Nanobody variants against a Haloferacaceae ester cyclase

Target ester cyclase: MAHEAEYRERNERTVRRFFDEFVSGGEYDVADEVLAENYVRHEMGPNPEMTGRDAFVEFIDGFRSGFDDARVDIDELFVGDEYVVVRATERGTHAGEFMGLAPTGETFEVGGIVIHCLEDGKITETYACWDVLGMLRQLGVDPLAATR

Starting nanobody (VHH): EVQLLESGGGLVQPGGSLRLSCAASGRTFSINSMGWFRQAPGKGREFVATIGRSGKYTYYGDSVKGRFTISRDNSKNTAYLQMNSLRAEDTAVYYCAALLRMGYPLDDLDNVDYWGQGTQVTVSS

Backbone model:
């Protein structure tokens, strides 16, 4: 009973720090505290897997270079002993260069569902599904037009 | 197309310091990470350091951690490698590297998209 509550409290704290300090705050040294060294990230889309904590930190650095005001707001949080499920909203302004795309100045706001798997208070694996099509459309990039 | 030009190599005594520069030109807009690898005579290329797009995230090979510092000036499209406390085993040709893709292992040669021509660093008494 008390041990189970301690696991859930620690898991919630780790996930909130991951979003608030690391992802939204850009405090990259926090990654060593919240992610396992052999962390694996699954993005449901064209970049399906990132292996290693350092590869994922570099990914966040690259994303924030294009969207330096990007932030994730947690809408709902479901805390278990071994995993945490998050429904969240991500917002940002395309004010910097990103993956060869010149800044458009447009803003985005999209929803996502994220599942974090945890061990010993650190995230070992994440499955994330964000509305990437919605983001691209809001930024004025029509992926279907590129196929023509 | 990206072109990388290293400078700052040379001869230095053990315990000395050197600062390498790597100026990028061409489609520099598309560069995500920049880094350094090195190749000693008769050996393969060894990872030295990499720096993320923002300049805030850095990652070092074990043999240079604590002695070398990588930095980046995006207004000049230039990466720098400050090498302190140099040793004989640091003698090598140092190659600048540029990576266009995000989220890949940073120390894997196969992920490098563009290489510079290299600059010689020699540490000798």
């Amino acid at each position: 009973m008390a041990h189970e509550a301690e696991y859930r409290e620690r898991n919630e704290r780790t996930v909130r720090r991951f979003f608030d300090e690391f992802v939204s705050g850009g405090e990259y040294d926090v990654a060593d505290e919240v992610l396992a060294e052999n962390y694996v990230r699954h993005e449901m889309g064209p970049n399906p897997e990132m292996t290693g904590r350092d590869a994922f930190v570099e990914f966040i650095d690259g994303f924030r270079s294009g969207f330096d005001d990007a932030r994730v707001d947690i809408d709902e949080l479901f805390v278990g002993d071994e995993y945490v499920v998050v429904r969240a909203t991500e917002r940002g302004t395309h004010a910097g260069e990103f993956m060869g795309l010149a800044p458009t100045g447009e803003t985005f706001e999209v929803g996502g569902i994220v599942i974090h798997c945890l061990e010993d208070g650190k995230i070992t694996e994440t499955y994330a599904c964000w509305d990437v099509l919605g983001m691209l459309r809001q930024l004025g990039v029509d992926p279907l037009a590129a196929t023509r | 197309e990206v072109q990388l030009l290293e400078s700052g190599g040379g001869l230095v005594q053990p315990g000395g310091s050197l600062r390498l520069s790597c100026a990028a030109s061409g489609r520099t807009f598309s560069i995500n990470s920049m880094g350094w690898f090195r190749q000693a005579p008769g050996k393969g290329r060894e990872f030295v350091a990499t720096i993320g797009r923002s300049g805030k995230y850095t990652y070092y090979g074990d043999s240079v951690k604590g002695r070398f510092t990588i930095s980046r000036d995006n207004s000049k499209n230039t990466a720098y490698l400050q090498m302190n406390s140099l040793r004989a085993e640091d003698t090598a040709v140092y190659y600048c590297a540029a990576l266009l893709r995000m989220g890949y292992p940073l120390d894997d040669l196969d992920n490098v998209d563009y290489w510079g021509q290299g600059t010689q660093v020699t540490v000798s008494s």

Residues were numbered sequentially along each chain, without an antibody scheme. The target site centered on an acidic helical stretch carrying Asp54, Glu58 and Asp61, bordered by Tyr28 and by loops at Asn47 to Met50 and Glu97 to Leu101. All structures and outcomes described here came from computational prediction, not measurement. Each variant carried a mutation in the nanobody and was compared with the reference, meaning the best design up to that point.

1. Glycine 52 to aspartate, in CDR2, gave a large predicted loss. Gly52 had only grazed target Asp61, and the variant could not be placed on the target with confidence. A side chain probably crowded a spot where glycine had fitted, and repulsion from the nearby acid may have added to the cost.

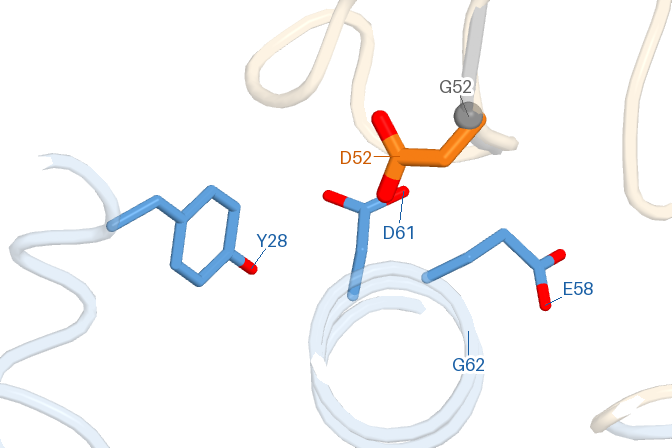
Glycine 52 (gray) to aspartate (orange), laid onto the reference pose, with target Tyr28, Glu58, Asp61 and Gly62 in blue. Only one of the repeated predictions is pictured each time, with dashes for its possible hydrogen bonds; the text counts only contacts that most of the models share.

2. Glycine 103 to arginine, in CDR3, ranked far lower. The backbone of Gly103 had hydrogen-bonded to target Glu58, and no reliable binding geometry emerged with arginine. Although a positive charge might seem suited to this acidic helix, the added bulk probably prevented the backbone's close approach.

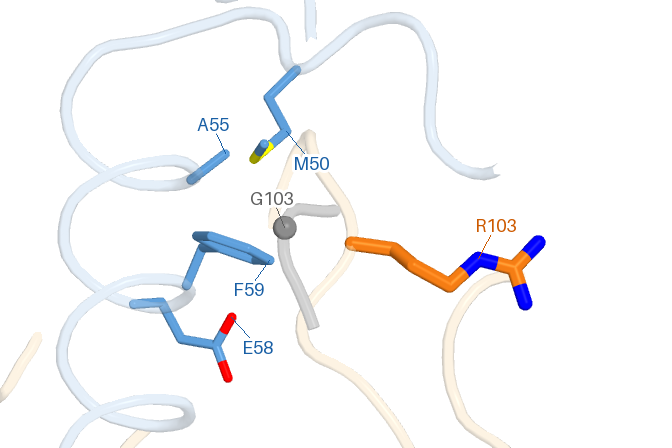
Glycine 103 to arginine, laid onto the reference pose, with target Met50, Ala55, Glu58 and Phe59.

3. Methionine 102 to leucine, in CDR3, decreased predicted affinity. Both side chains lay against target Phe59, Gly62, Phe98 and Met99, but binder Asn32 lost its hydrogen bond to target Glu58. Branched leucine may have settled into this hydrophobic patch differently from flexible methionine, disturbing the neighboring polar contact.

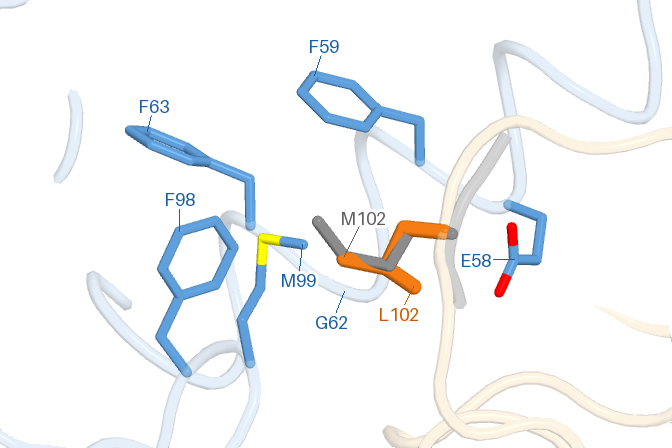
Methionine 102 to leucine, with target Glu58, Phe59, Gly62, Phe98 and Met99.

4. Tyrosine 104 to arginine, in CDR3, was strongly disfavored by the calculation. Tyr104 had made only marginal contact with target Ala55, yet the position of the whole nanobody became uncertain. That small contact did not explain so large a loss.

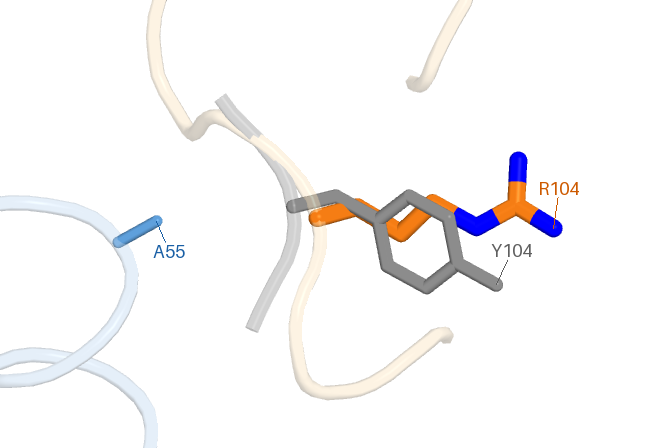
Tyrosine 104 to arginine, overlaid on the reference pose beside target Ala55.

5. With leucine 106 to phenylalanine, in CDR3, predicted affinity was much lower. Leu106 had rested against target Glu58, whereas the variant yielded no dependable complex. The rigid aromatic ring preserved hydrophobic character but may have been a poor match for the space leucine filled.

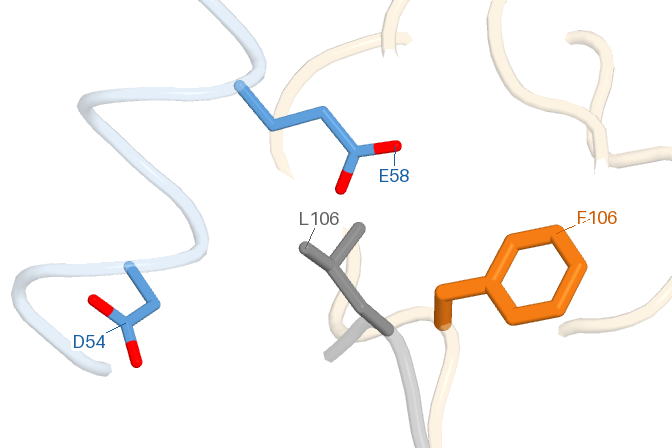
Leucine 106 to phenylalanine, with target Asp54 and Glu58.

6. Tyrosine 59 to threonine, in CDR2, left the ranking about the same. Binder Tyr59 had packed against target Asp54, while the shorter threonine made no lasting contact, and binder Tyr57 also stopped packing against that aspartate. This packing apparently contributed little. The mutation was not kept.

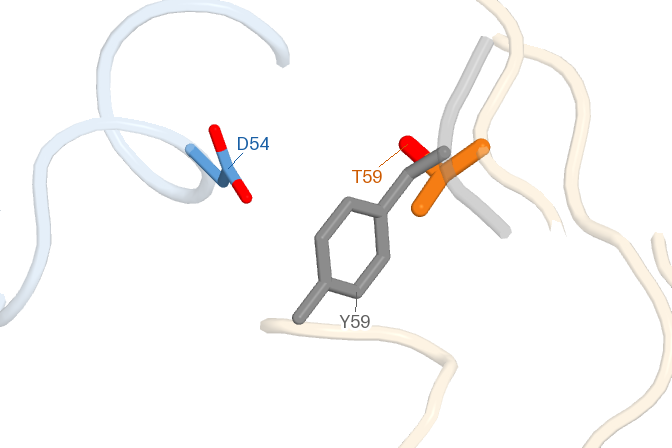
Tyrosine 59 to threonine, with target Asp54.

7. Serine 30 to glutamine, in CDR1, made no appreciable difference to predicted affinity. Ser30 had just brushed target Gly100, and the longer glutamine found no stable partner, as might be expected at the rim of an interface. The starting design remained the reference.

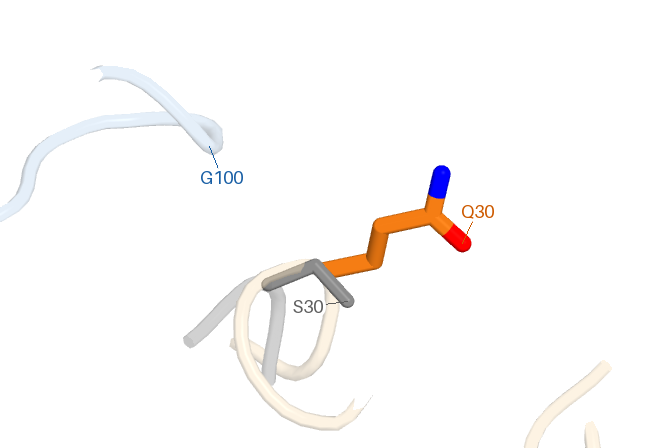
Serine 30 to glutamine, with target Gly100.

8. Methionine 102 to tyrosine ranked far lower. Methionine had fitted against target Phe59, Gly62, Phe98 and Met99, but the tyrosine variant had no well-defined placement. Its ring was probably too broad and rigid for that patch, despite the aromatic neighbors.

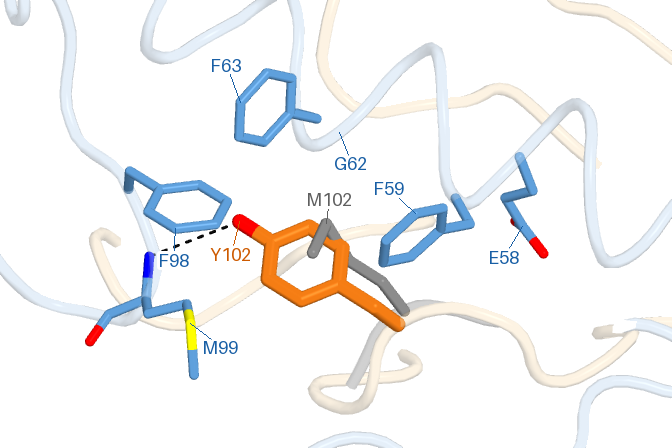
Methionine 102 to tyrosine, with target Phe59, Gly62, Phe63, Phe98 and Met99.

9. Methionine 102 to phenylalanine produced a large predicted loss. No trustworthy arrangement replaced the packing of methionine between the target helix and target Phe98 and Met99. Because phenylalanine lacks tyrosine's hydroxyl, the two results together pointed to ring shape and bulk more than polarity.

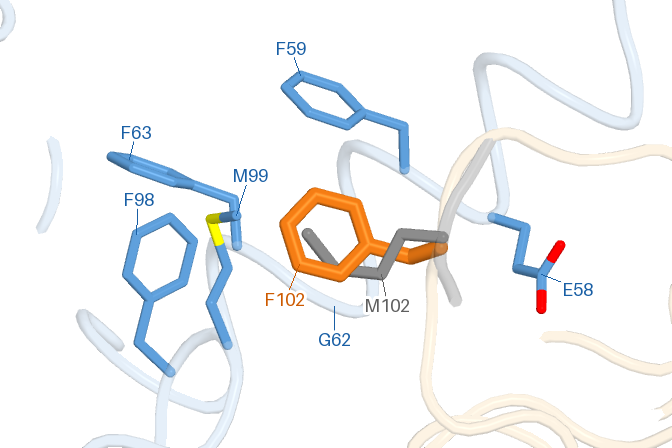
Methionine 102 to phenylalanine, with target Phe59, Gly62, Phe63, Phe98 and Met99.

10. Leucine 106 to asparagine sharply decreased predicted affinity. Leucine had lain against target Glu58, and with a polar residue of similar size the complex could not be modelled reliably. Taken with the phenylalanine result, this suggested that both the shape and the nonpolar character of leucine mattered.

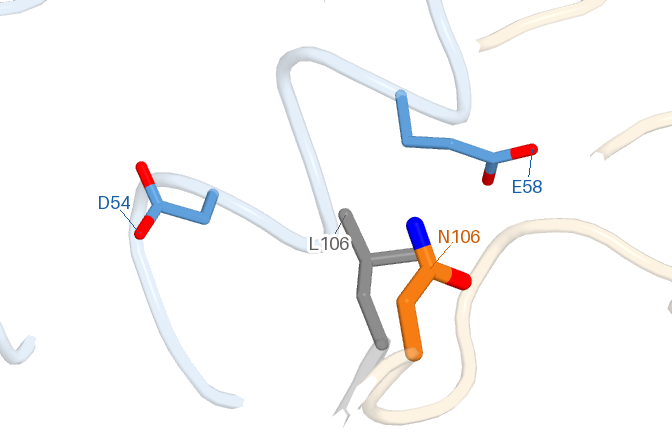
Leucine 106 to asparagine, overlaid on the reference pose with target Asp54 and Glu58.

11. Tyrosine 57 to serine, in CDR2, was heavily disfavored by the calculation. Tyr57 had spread across target Tyr28, Asp54, Val57, Glu58 and Asp61 and hydrogen-bonded to Asp54. The variant found no convincing orientation, probably because serine kept a hydroxyl but had neither the reach nor the packing surface of the ring.

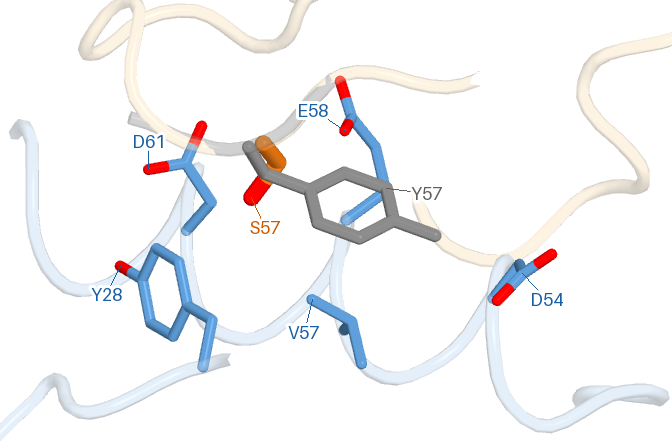
Tyrosine 57 to serine, with target Tyr28, Asp54, Val57, Glu58 and Asp61.

12. Arginine 53 to lysine, in CDR2, ranked higher. Like arginine, lysine formed a salt bridge with target Glu97, packed against Ser65 and hydrogen-bonded through its backbone to Asp61. A long, positive side chain thus still met the acidic loop residue, and the unchanged contacts did not explain the gain. This variant became the reference.

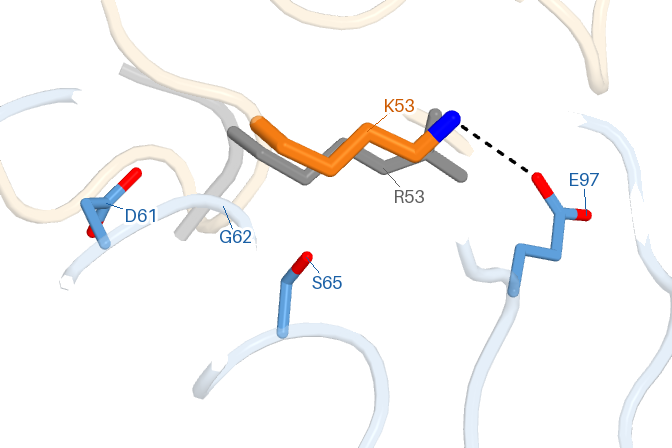
Arginine 53 to lysine, with target Asp61, Gly62, Ser65 and Glu97.

13. With tyrosine 57 to glutamate, predicted affinity was far lower. In the reference, Tyr57 had packed against target Tyr28, Val57, Glu58 and Asp61 and hydrogen-bonded to Asp54, but the variant's binding mode was unresolved. Loss of the ring was the likely cause, as with serine, perhaps compounded by placing a negative charge among acids.

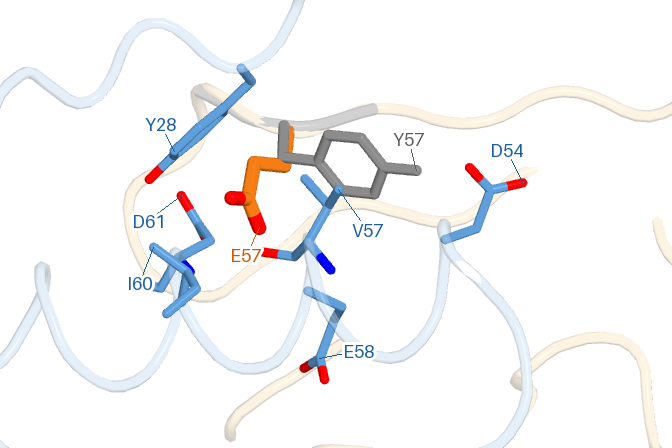
Tyrosine 57 to glutamate, laid onto the reference pose, with target Tyr28, Asp54, Val57, Glu58 and Asp61.

14. Leucine 99 to asparagine, in CDR3, increased predicted affinity. Leucine had made no consistent target contact, whereas the asparagine hydrogen-bonded to target Glu58. Elsewhere, binder Tyr57 gained a backbone hydrogen bond to target Asp61, binder Tyr104 bonded to the backbone of target Pro48, and binder Pro105 packed against target Ala55. Binder Leu106 lost its packing on Glu58. Offering the carboxylate an amide partner apparently helped CDR3 settle differently. This variant, carrying both Lys53 and Asn99, became the reference.

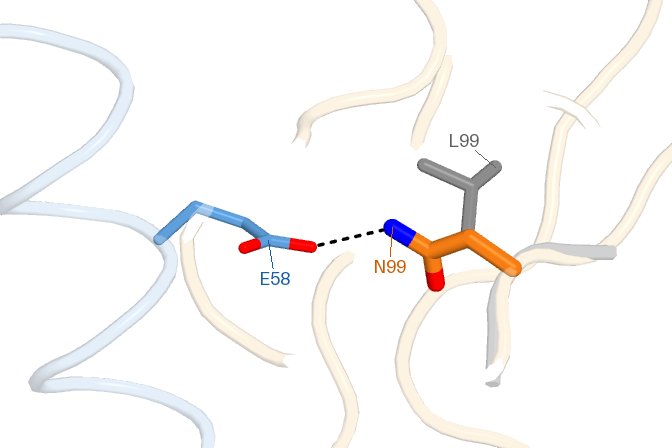
Leucine 99 to asparagine, with target Glu58.

15. Tyrosine 104 to valine brought a predicted loss. Valine kept the backbone hydrogen bond to target Glu58 but gave up tyrosine's packing and hydrogen bond with target Pro48. Glu58 also lost its bond to binder Asn99 and its packing with binder Pro105. The reach of tyrosine to the target loop may therefore have steadied the surrounding part of CDR3.

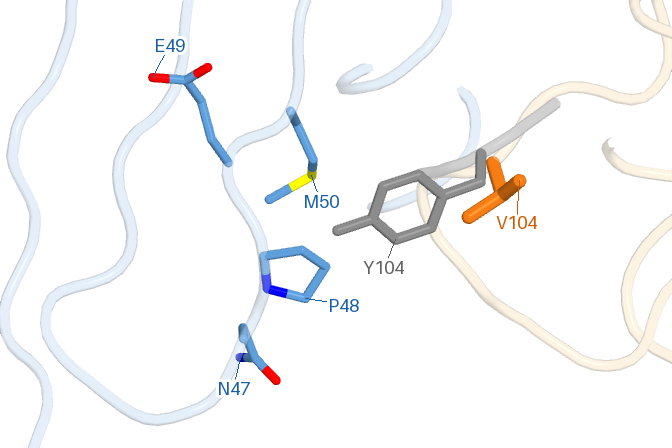
Tyrosine 104 to valine, with target Asn47, Pro48, Glu49 and Met50.

16. Glycine 52 to arginine ranked far below the reference. Glycine had only lightly touched target Asp61, and arginine left the nanobody without a credible placement. Since aspartate had fared similarly, lack of room or a need for glycine's backbone flexibility was a likelier explanation than charge.

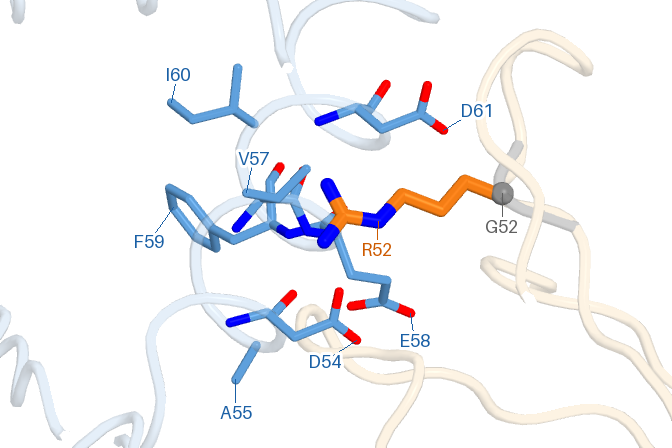
Glycine 52 to arginine, overlaid on the reference pose with target Asp54, Val57, Glu58 and Asp61.

17. Glycine 103 to tryptophan caused a steep decrease in predicted affinity. The Gly103 backbone had bonded to target Glu58, while the variant's contacts were too uncertain to interpret. As with arginine, a large side chain probably could not be housed where the loop ran close to the helix.

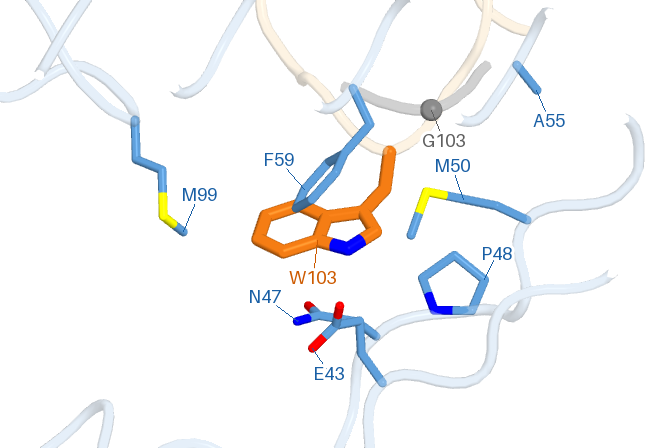
Glycine 103 to tryptophan, with target Glu43, Asn47, Pro48, Met50, Ala55, Phe59 and Met99.

18. Lysine 53 to tryptophan was strongly disfavored by the calculation. Lys53 had paired with target Glu97 while also contacting Asp61 and Ser65, and the variant reached no reliable bound arrangement. Tryptophan could not supply the salt bridge shared by lysine and arginine, and its bulk may also have interfered.

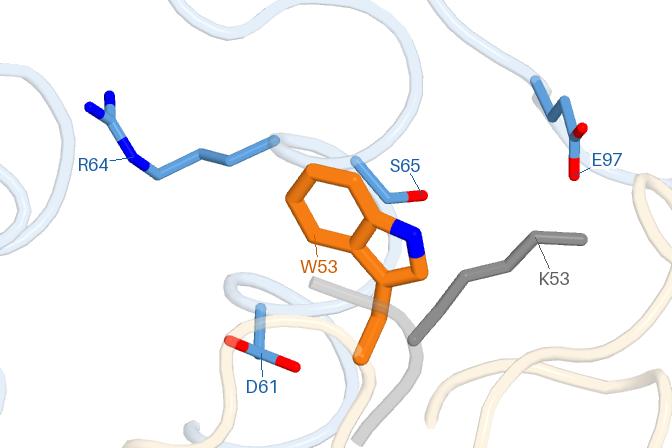
Lysine 53 to tryptophan, with target Asp61, Arg64, Ser65 and Glu97.

The best design overall was variant 14, which combined arginine 53 to lysine with leucine 99 to asparagine. It ranked far higher than the starting nanobody, and its interface was predicted with moderate confidence.

Final nanobody: EVQLLESGGGLVQPGGSLRLSCAASGRTFSINSMGWFRQAPGKGREFVATIGKSGKYTYYGDSVKGRFTISRDNSKNTAYLQMNSLRAEDTAVYYCAANLRMGYPLDDLDNVDYWGQGTQVTVSS

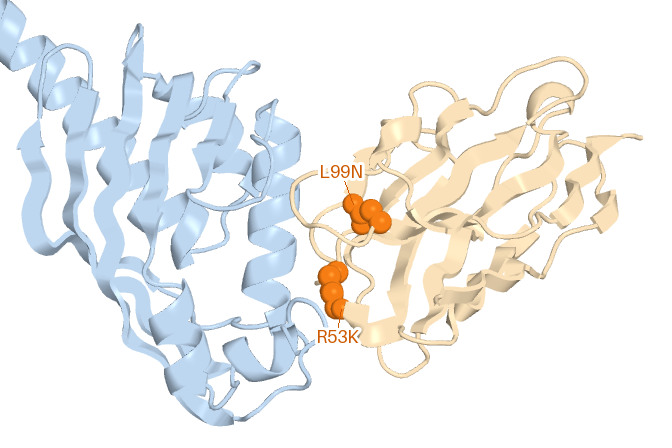
The final complex, with the target in pale blue, the nanobody in pale orange and the mutated side chains Lys53 and Asn99 as orange spheres.

The predictions favored a binder that surrounded the target's helical acids with hydrogen-bond partners. Target Glu58 was engaged by binder Asn32, Ser33 and Asn99 and by the backbones of Gly103 and Tyr104. Target Asp61 was engaged by binder Ser54 and the backbones of Lys53 and Tyr57.

Around this polar center, the preferred binder side chains were a flexible, hydrophobic methionine at 102 for the patch around target Phe59 and Phe98, a broad tyrosine at 57 across the helix, and another tyrosine at 104 reaching target Pro48. Position 53 did best with a positive charge facing target Glu97, with lysine ahead of arginine. Leucine was preferred at 106, though it was tested only before its target contact was lost.

The calculation disfavored replacing binder Gly52 or Gly103 with charged or bulky residues, putting branched or aromatic side chains at 102, removing the rings at 57 or 104, and trading the charge at 53 for a large aromatic. The mutations tried at binder positions 30 and 59 were tolerated but offered no predicted gain.